The target was parvalbumin alpha.

Target sequence: MSMTDLLSAEDIKKAIGAFTAADSFDHKKFFQMVGLKKKSADDVKKVFHILDKDKSGFIEEDELGSILKGFSSDARDLSAKETKTLMAAGDKDGDGKIGVEEFSTLVAES

Starting antibody Fv, numbered sequentially along each chain: VH: QVQLVQSGAEVKKPGASVKVSCKAFGYKFTSYFMHWVRQAPGQGLEWVGWIDPGNGETRYAQKFQGRVTMTRDTSISTAYMELSRLRSDDTAVYYCARGKNVPGVAMKSWGQGTMVTVSS VL: DIQMTQSPSSVSASVGDRVTIACQASQYVDDRLNWYQQRPGKAPQLLIYAADNLKSGVPSRFSGSGSGTDFTLTINSLQPEDFATYYCQQSYSESYTFGGGTKLEIK

The predicted pose of the binder on its target:
Amino acid sequence: MSMTDLLSAEDIKKAIGAFTAADSFDHKKFFQMVGLKKKSADDVKKVFHILDKDKSGFIEEDELGSILKGFSSDARDLSAKETKTLMAAGDKDGDGKIGVEEFSTLVAES
Amino acid sequence: QVQLVQSGAEVKKPGASVKVSCKAFGYKFTSYFMHWVRQAPGQGLEWVGWIDPGNGETRYAQKFQGRVTMTRDTSISTAYMELSRLRSDDTAVYYCARGKNVPGVAMKSWGQGTMVTVSS
Amino acid sequence: DIQMTQSPSSVSASVGDRVTIACQASQYVDDRLNWYQQRPGKAPQLLIYAADNLKSGVPSRFSGSGSGTDFTLTINSLQPEDFATYYCQQSYSESYTFGGGTKLEIK
Repeated sequence: MSMTDLLSAEDIKKAIGAFTAADSFDHKKFFQMVGLKKKSADDVKKVFHILDKDKSGFIEEDELGSILKGFSSDARDLSAKETKTLMAAGDKDGDGKIGVEEFSTLVAES
Repeated sequence: QVQLVQSGAEVKKPGASVKVSCKAFGYKFTSYFMHWVRQAPGQGLEWVGWIDPGNGETRYAQKFQGRVTMTRDTSISTAYMELSRLRSDDTAVYYCARGKNVPGVAMKSWGQGTMVTVSS
Repeated sequence: DIQMTQSPSSVSASVGDRVTIACQASQYVDDRLNWYQQRPGKAPQLLIYAADNLKSGVPSRFSGSGSGTDFTLTINSLQPEDFATYYCQQSYSESYTFGGGTKLEIK
């Protein structure tokens, strides 16, 4: 299952393009623009599993920095500042990882 | 940033034991496995096992079962590997390495290594 | 234990060259295959996890491919810092195993 089976390729392109400037990434706007906010809970979990490249059930901070590449392989990495901001928003138990429930919450709050 | 700092070099005689420490910085120690990997001089890498610092559970490579004990002290974020009944072919650099606390994943952060020399 | 066989054991190459390194598992390991780089006197560092995913910060000239039993690490346009020893490692079984290593030397 690929990301474009779940989300519009055009929405992905527009969302990626909106955050090319340094330190411009806003996850709430990004999730809305890619159409993830409108997806079912099951589809959000499917997106999480596509992003979870090592199939560990968790996304670590360094993997989170590459989140845009999970949507489009040509996308940039997040800056350290952007990555820390996103980790802080999603990592409710402070363990340095985002699980599927934390990811679902992060999307729902967007 | 994640950092793993290991104890200093050890020289031991055959039949003795050695205990190497690995102090963790920059992350929640109890939420990640600590792996141990060794490398004999001029040789490749060999996985020794892992410990889950959250609950103390361990898994050891069959070759080391019965001679290795991995422990931790969560109050100082430190993992330990003890190898007993040492012999000359245990001479190696011993590395600690951090991975996610699930099976099947890579080891992303590595300590600097501890040289253990076993000489008769 | 699952045996990991790397080839070649060493390769001599020049800056700018393209190098491929093969790794074969004795049993099926799905995509649970990782690649590490070790420079002389240094700890290993993860390059590629789950067969073809670059660790954050690894240059795009590195790539991995394969699944099942046959895997390849490719380095496009070698740089001076790439001269090191490379290890594959399976994480499929309960007991992780490494390949014997491939030493990449300056020609």

Structures and binding changes alike were computed by a predictive model, not measured in the lab.

The first step put serine in place of H:Gly99 and threonine in place of H:Val105, both in CDR-H3 (H: and L: mark the heavy and light chains; target residues have no prefix). Predicted affinity was higher, and this became the working design. Position H:99 made no lasting target contact either way, and the threonine only grazed Asp54 and Ser56, where valine had packed. Nearby, H:Asn101 gained a hydrogen bond to Lys97, while some packing on Glu60 and Ser56 was lost. The loop may have settled differently, but neither substitution could be credited alone.

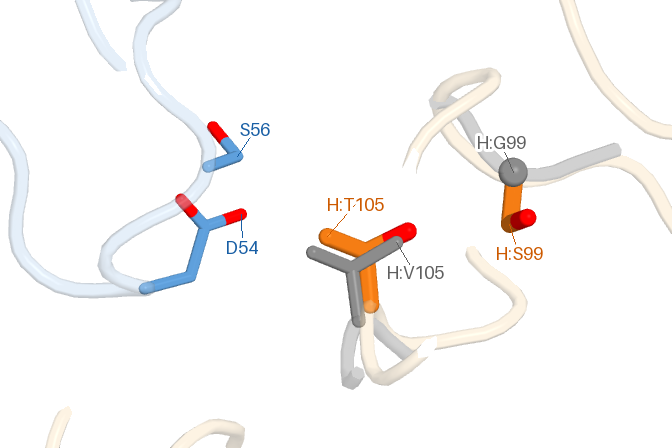
Serine in place of H:Gly99 and threonine in place of H:Val105, with old side chains gray, new ones orange, and the target's Asp54 and Ser56 blue. Dashes in these pictures mark polar contacts in a single prediction; some don't hold up in repeat predictions, and the text doesn't count them.

Arginine in place of H:Tyr32, in CDR-H1, outperformed the working design in silico and was kept. Tyrosine had rested against Lys97 and hydrogen-bonded to the backbone of Asp95 and Gly96. Arginine preserved the Lys97 packing and the Asp95 bond and added a salt bridge to Glu60, which presumably outweighed its closeness to the positive charge of Lys97. H:Lys100 also gained packing against Asp54 and Ser56.

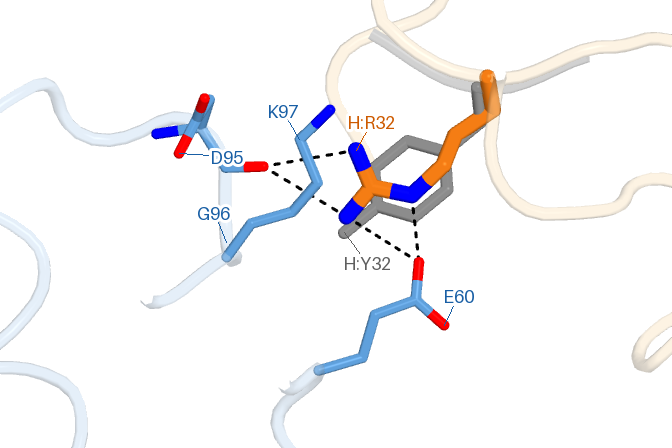
Arginine in place of H:Tyr32, with Glu60, Asp95, Gly96 and Lys97.

Next came arginine in place of H:Lys100 and glutamine in place of L:Asp30, in CDR-L1. Predicted affinity was far lower, and both were dropped. The complex could not be modelled with confidence. L:Asp30 had merely brushed Lys55, whereas H:Lys100 had formed salt bridges with Asp54 and Glu63 and hydrogen bonds with Ser56 and the Phe58 backbone. That cluster of oxygens probably suited a compact ammonium group better than a broad guanidinium, though the arginine was not tested alone.

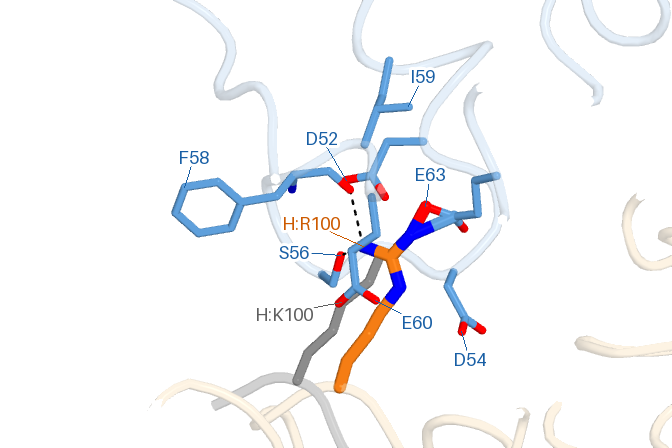
Arginine in place of H:Lys100, with Asp54, Ser56, Phe58, Glu60 and Glu63.

Alanine in place of the framework residue L:Tyr49 was computed to be unfavorable and was not kept. The ring had lain against Lys53 and Asp54, and a methyl group was apparently too short to replace that packing.

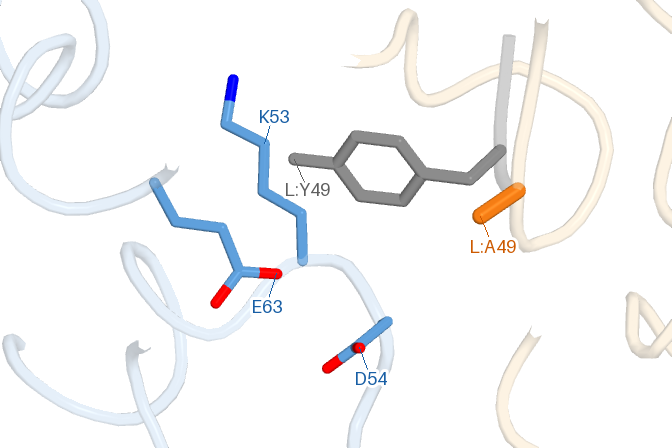
Alanine in place of L:Tyr49, with Lys53, Asp54 and Glu63.

The following step combined alanine in place of H:Ser31, tryptophan in place of H:Phe33 and valine in place of H:Thr105. The set was predicted to be helpful and became the working design. The restored valine packed against Asp54 and Ser56 again, while H:31 stayed marginal and H:33 stayed off the target. Phe58 traded its packing with H:Val102 for H:Lys100, and L:Ser56 lost touch with Asp62. The valine offered the most visible explanation, but indirect help from the CDR-H1 substitutions remained possible.

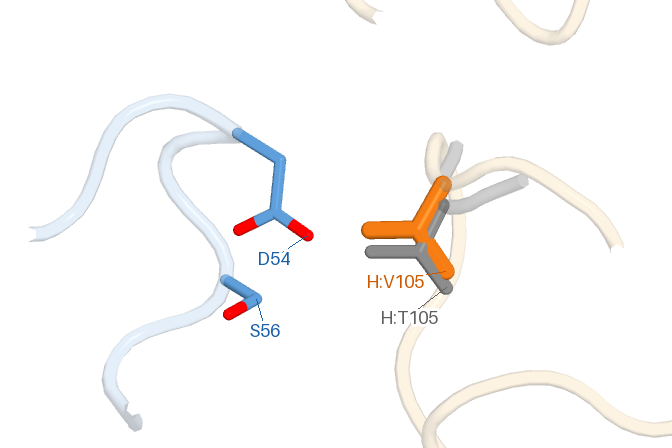
Valine in place of H:Thr105, with Asp54 and Ser56.

Lysine in place of L:Tyr49 underperformed badly in silico and was discarded. It gained a salt bridge to Glu63 and still touched Asp54, but left Lys53. Packing also lapsed between H:Arg32 and Lys97 and between H:Val105 and Asp54. Even on this acidic surface, a new charge pair seemed a poor exchange for the ring's fit.

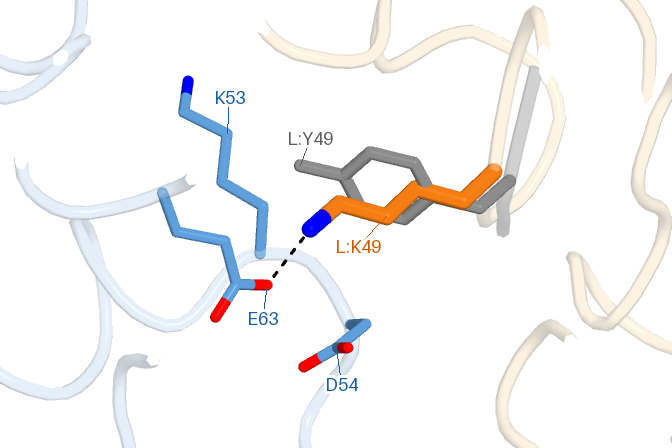
Lysine in place of L:Tyr49, with Lys53, Asp54 and Glu63.

Lysine in place of L:Tyr49 returned alongside glutamate in place of H:Arg32 and tyrosine in place of H:Val102. The result was far inferior by the score, and the working design stood. The glutamate set a negative charge beside Glu60, which lost its salt bridges to both H:32 and H:Arg98. The new tyrosine hydrogen-bonded to the Lys55 backbone, and the lysine paired with Asp54 and Glu63. Repulsion at Glu60 was a plausible cost, although the lysine had already fared poorly alone.

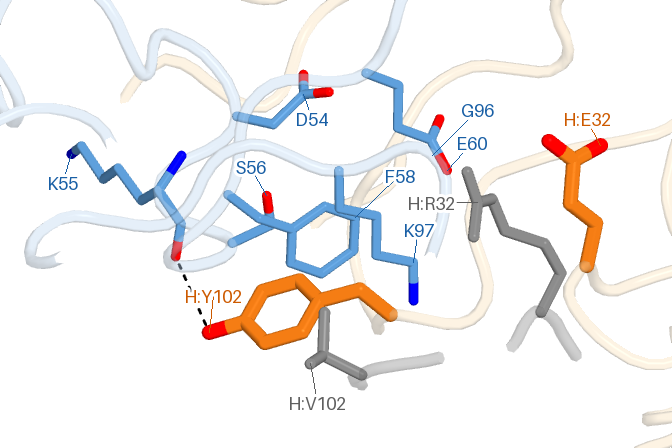
Glutamate in place of H:Arg32 and tyrosine in place of H:Val102, with Lys55, Ser56, Glu60 and Lys97.

With asparagine in place of H:Arg98 and serine in place of L:Arg32, predicted affinity was lower, so both arginines stayed. The shorter side chains gave up, respectively, a salt bridge to Glu60 and a hydrogen bond to the Asp54 backbone. H:Arg32 also picked up Asp62 while releasing the backbone of Asp95 and Gly96. Any of these losses could have mattered.

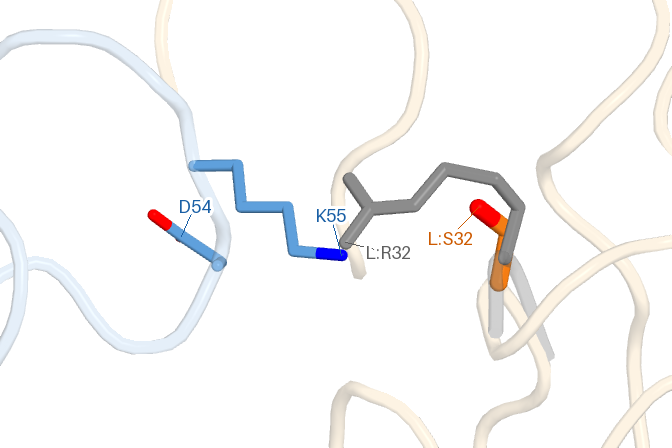
Serine in place of L:Arg32, with Asp54 and Lys55.

Tryptophan in place of L:Tyr49 was predicted to be very harmful and was rejected. It lay against Lys53 and Asp54 just as tyrosine had, so the contacts did not explain the result. Taken with alanine and lysine, it suggested a preference for tyrosine's particular size and shape.

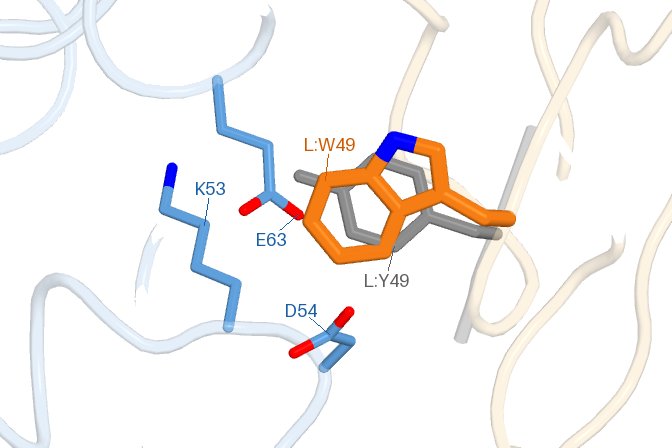
Tryptophan in place of L:Tyr49, with Lys53, Asp54 and Glu63.

Another step put tyrosine in place of H:Ala31, methionine in place of H:Arg32 and tryptophan in place of H:Asn101. It was computed to be strongly unfavorable and was set aside. No reliable binding geometry emerged. Methionine could not reproduce arginine's salt bridge to Glu60 or its bonds to the Asp95 and Gly96 backbone, and the large rings may have crowded the region around Lys97.

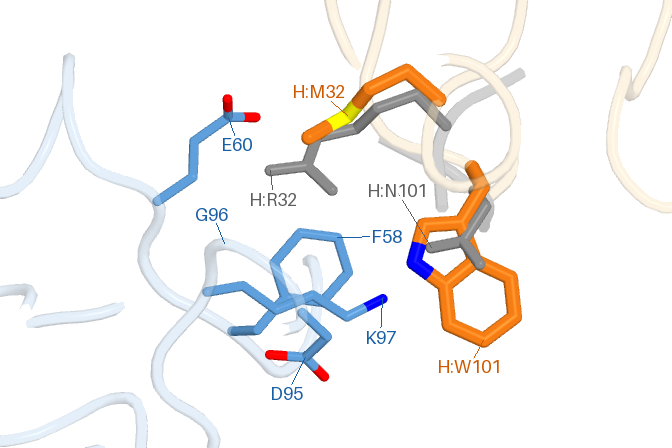
Methionine in place of H:Arg32 and tryptophan in place of H:Asn101, with Phe58, Glu60, Asp95 and Lys97.

Serine in place of H:Ala31 with leucine in place of H:Asn101 gave much lower predicted affinity and was not adopted. Serine, like alanine, only skimmed Asp95 and Lys97. Leucine could not accept the hydrogen bond from Lys97, and both H:Arg32 and H:Lys100 lost some packing. Since earlier working designs had carried the serine, leucine was the likelier cause.

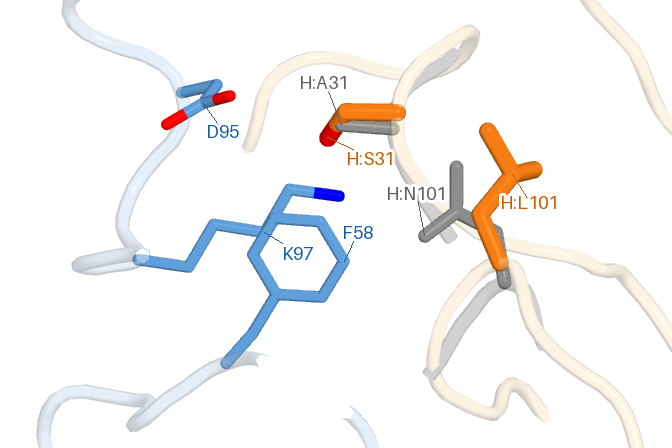
Serine in place of H:Ala31 and leucine in place of H:Asn101, with Phe58, Asp95 and Lys97.

Aspartate in place of H:Ala31, lysine in place of H:Val102 and lysine in place of L:Arg32 together underperformed by a wide margin in silico, and none was kept. The aspartate sat near the like-charged Asp95, which lost its contact with H:Lys28, and L:Lys32 lacked arginine's bond to the Asp54 backbone. Added packing of H:Lys102 on Phe58 and a bond from the L:Gly57 backbone to Asp77 apparently did not compensate.

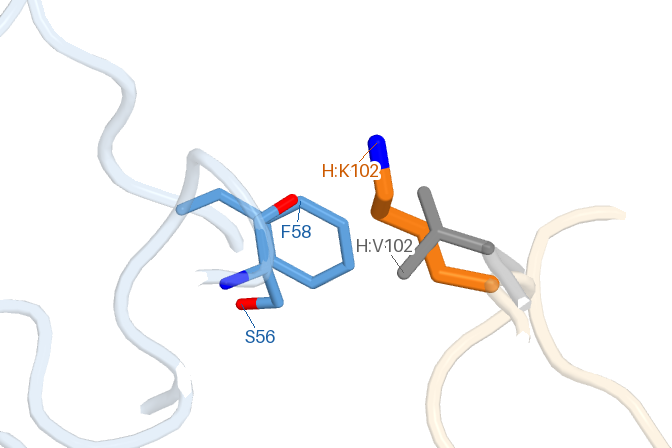
Lysine in place of H:Val102, with Ser56 and Phe58.

Within CDR-H3, leucine in place of H:Val102 and threonine in place of H:Val105 proved much inferior by the score, so the valines remained. Leucine reached Phe58 as well as Ser56, while threonine again barely met Asp54 and Ser56. This fitted a preference for valine at H:105, but threonine had also been part of the favorable first step, and leucine may have shared the cost.

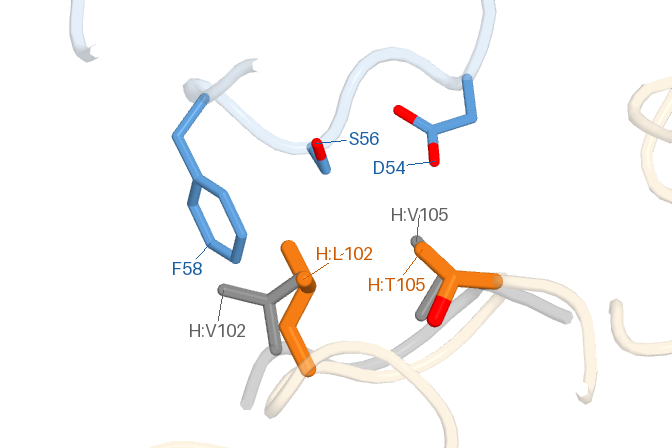
Leucine in place of H:Val102 and threonine in place of H:Val105, with Asp54, Ser56 and Phe58.

Asparagine in place of H:Arg32, valine in place of H:Asn101 and lysine in place of H:Val105 came next. They were predicted to be severely harmful and were dropped. The antibody's placement was too uncertain to read contacts from, but the step had removed side chains engaging Glu60, Lys97 and Asp54 all at once.

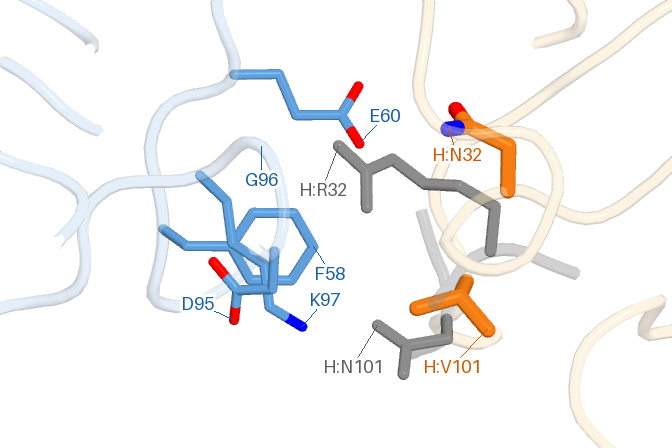
Asparagine in place of H:Arg32 and valine in place of H:Asn101, with Glu60, Asp95, Gly96 and Lys97.

Glycine in place of H:Asn101 and arginine in place of H:Lys108, both in CDR-H3, were computed to be unfavorable, leaving the working design unchanged. Glycine forfeited the Lys97 hydrogen bond. The lysine had bridged Glu60, Asp62 and Glu63, whereas arginine paired only with Asp62 and leaned on Glu63, perhaps because its wider head fitted less well among the carboxylates.

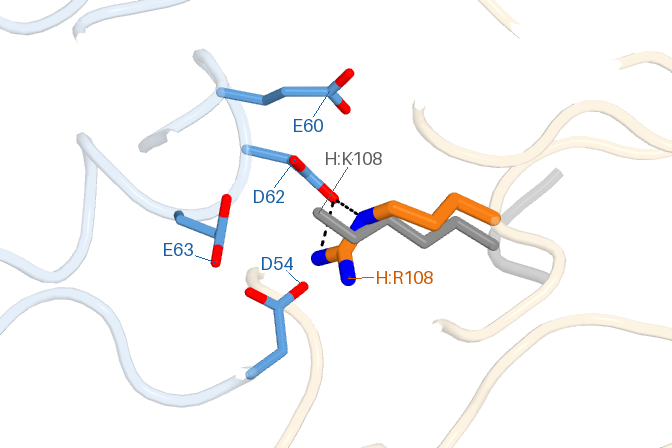
Arginine in place of H:Lys108, with Glu60, Asp62 and Glu63.

With glutamine in place of H:Arg32 and histidine in place of L:Arg32, predicted affinity was far lower, and neither was retained. Glutamine offered Glu60 only a hydrogen bond and no longer engaged Asp95, Gly96 or Lys97, while histidine scarcely reached Asp54. H:Arg98 switched from Glu60 to Asp62, and H:Lys108 let go of Glu63. The charge network thus appeared disturbed, despite a new salt bridge between L:Asp30 and Lys55.

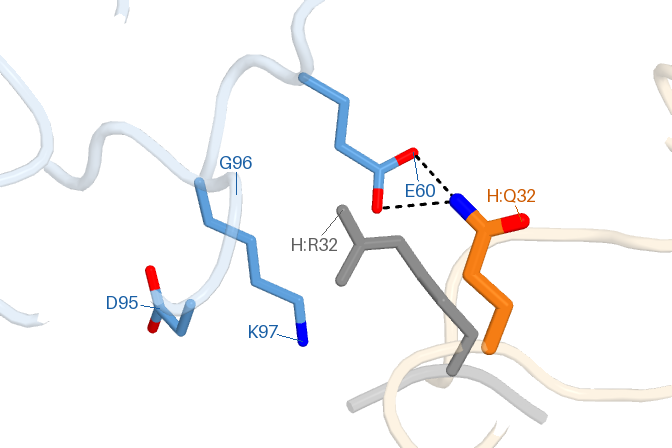
Glutamine in place of H:Arg32, with Glu60, Asp95, Gly96 and Lys97.

The best design overall came from the fifth step, with a confidently modelled interface and far higher predicted affinity than the start. It carried alanine in place of H:Ser31, arginine in place of H:Tyr32, tryptophan in place of H:Phe33 and serine in place of H:Gly99.

Final sequence: VH: QVQLVQSGAEVKKPGASVKVSCKAFGYKFTARWMHWVRQAPGQGLEWVGWIDPGNGETRYAQKFQGRVTMTRDTSISTAYMELSRLRSDDTAVYYCARSKNVPGVAMKSWGQGTMVTVSS VL: DIQMTQSPSSVSASVGDRVTIACQASQYVDDRLNWYQQRPGKAPQLLIYAADNLKSGVPSRFSGSGSGTDFTLTINSLQPEDFATYYCQQSYSESYTFGGGTKLEIK

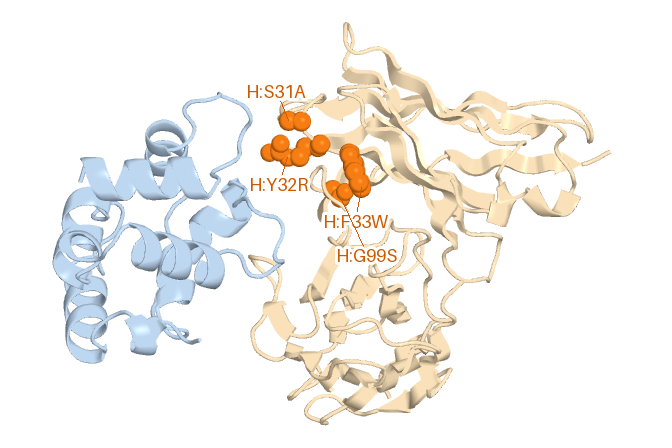
The final complex, with the target pale blue, the antibody pale orange and side chains that differ from the start as orange spheres.

The predictions favored precisely placed positive charges against the target's acidic loops and the adjoining helix. That meant lysine at H:100 between Asp54 and Glu63, lysine at H:108 among Glu60, Asp62 and Glu63, and arginines at H:32 and H:98 on Glu60. Only H:Arg32 was isolated as a gain; support for the others came from combined substitutions. Around this core, the preferred design used asparagine at H:101 to hydrogen-bond with Lys97, arginine at L:32 to reach the Asp54 backbone, compact valines at H:102 and H:105 over Ser56, and tyrosine at L:49 against Lys53 and Asp54.

The predictions argued against replacing that tyrosine and, less directly, against acidic side chains near Glu60 or Asp95, arginine at the central lysines, shortening the contacting arginines, and hydrophobic residues at H:101. An extra salt bridge was not enough when existing contacts were lost to make it.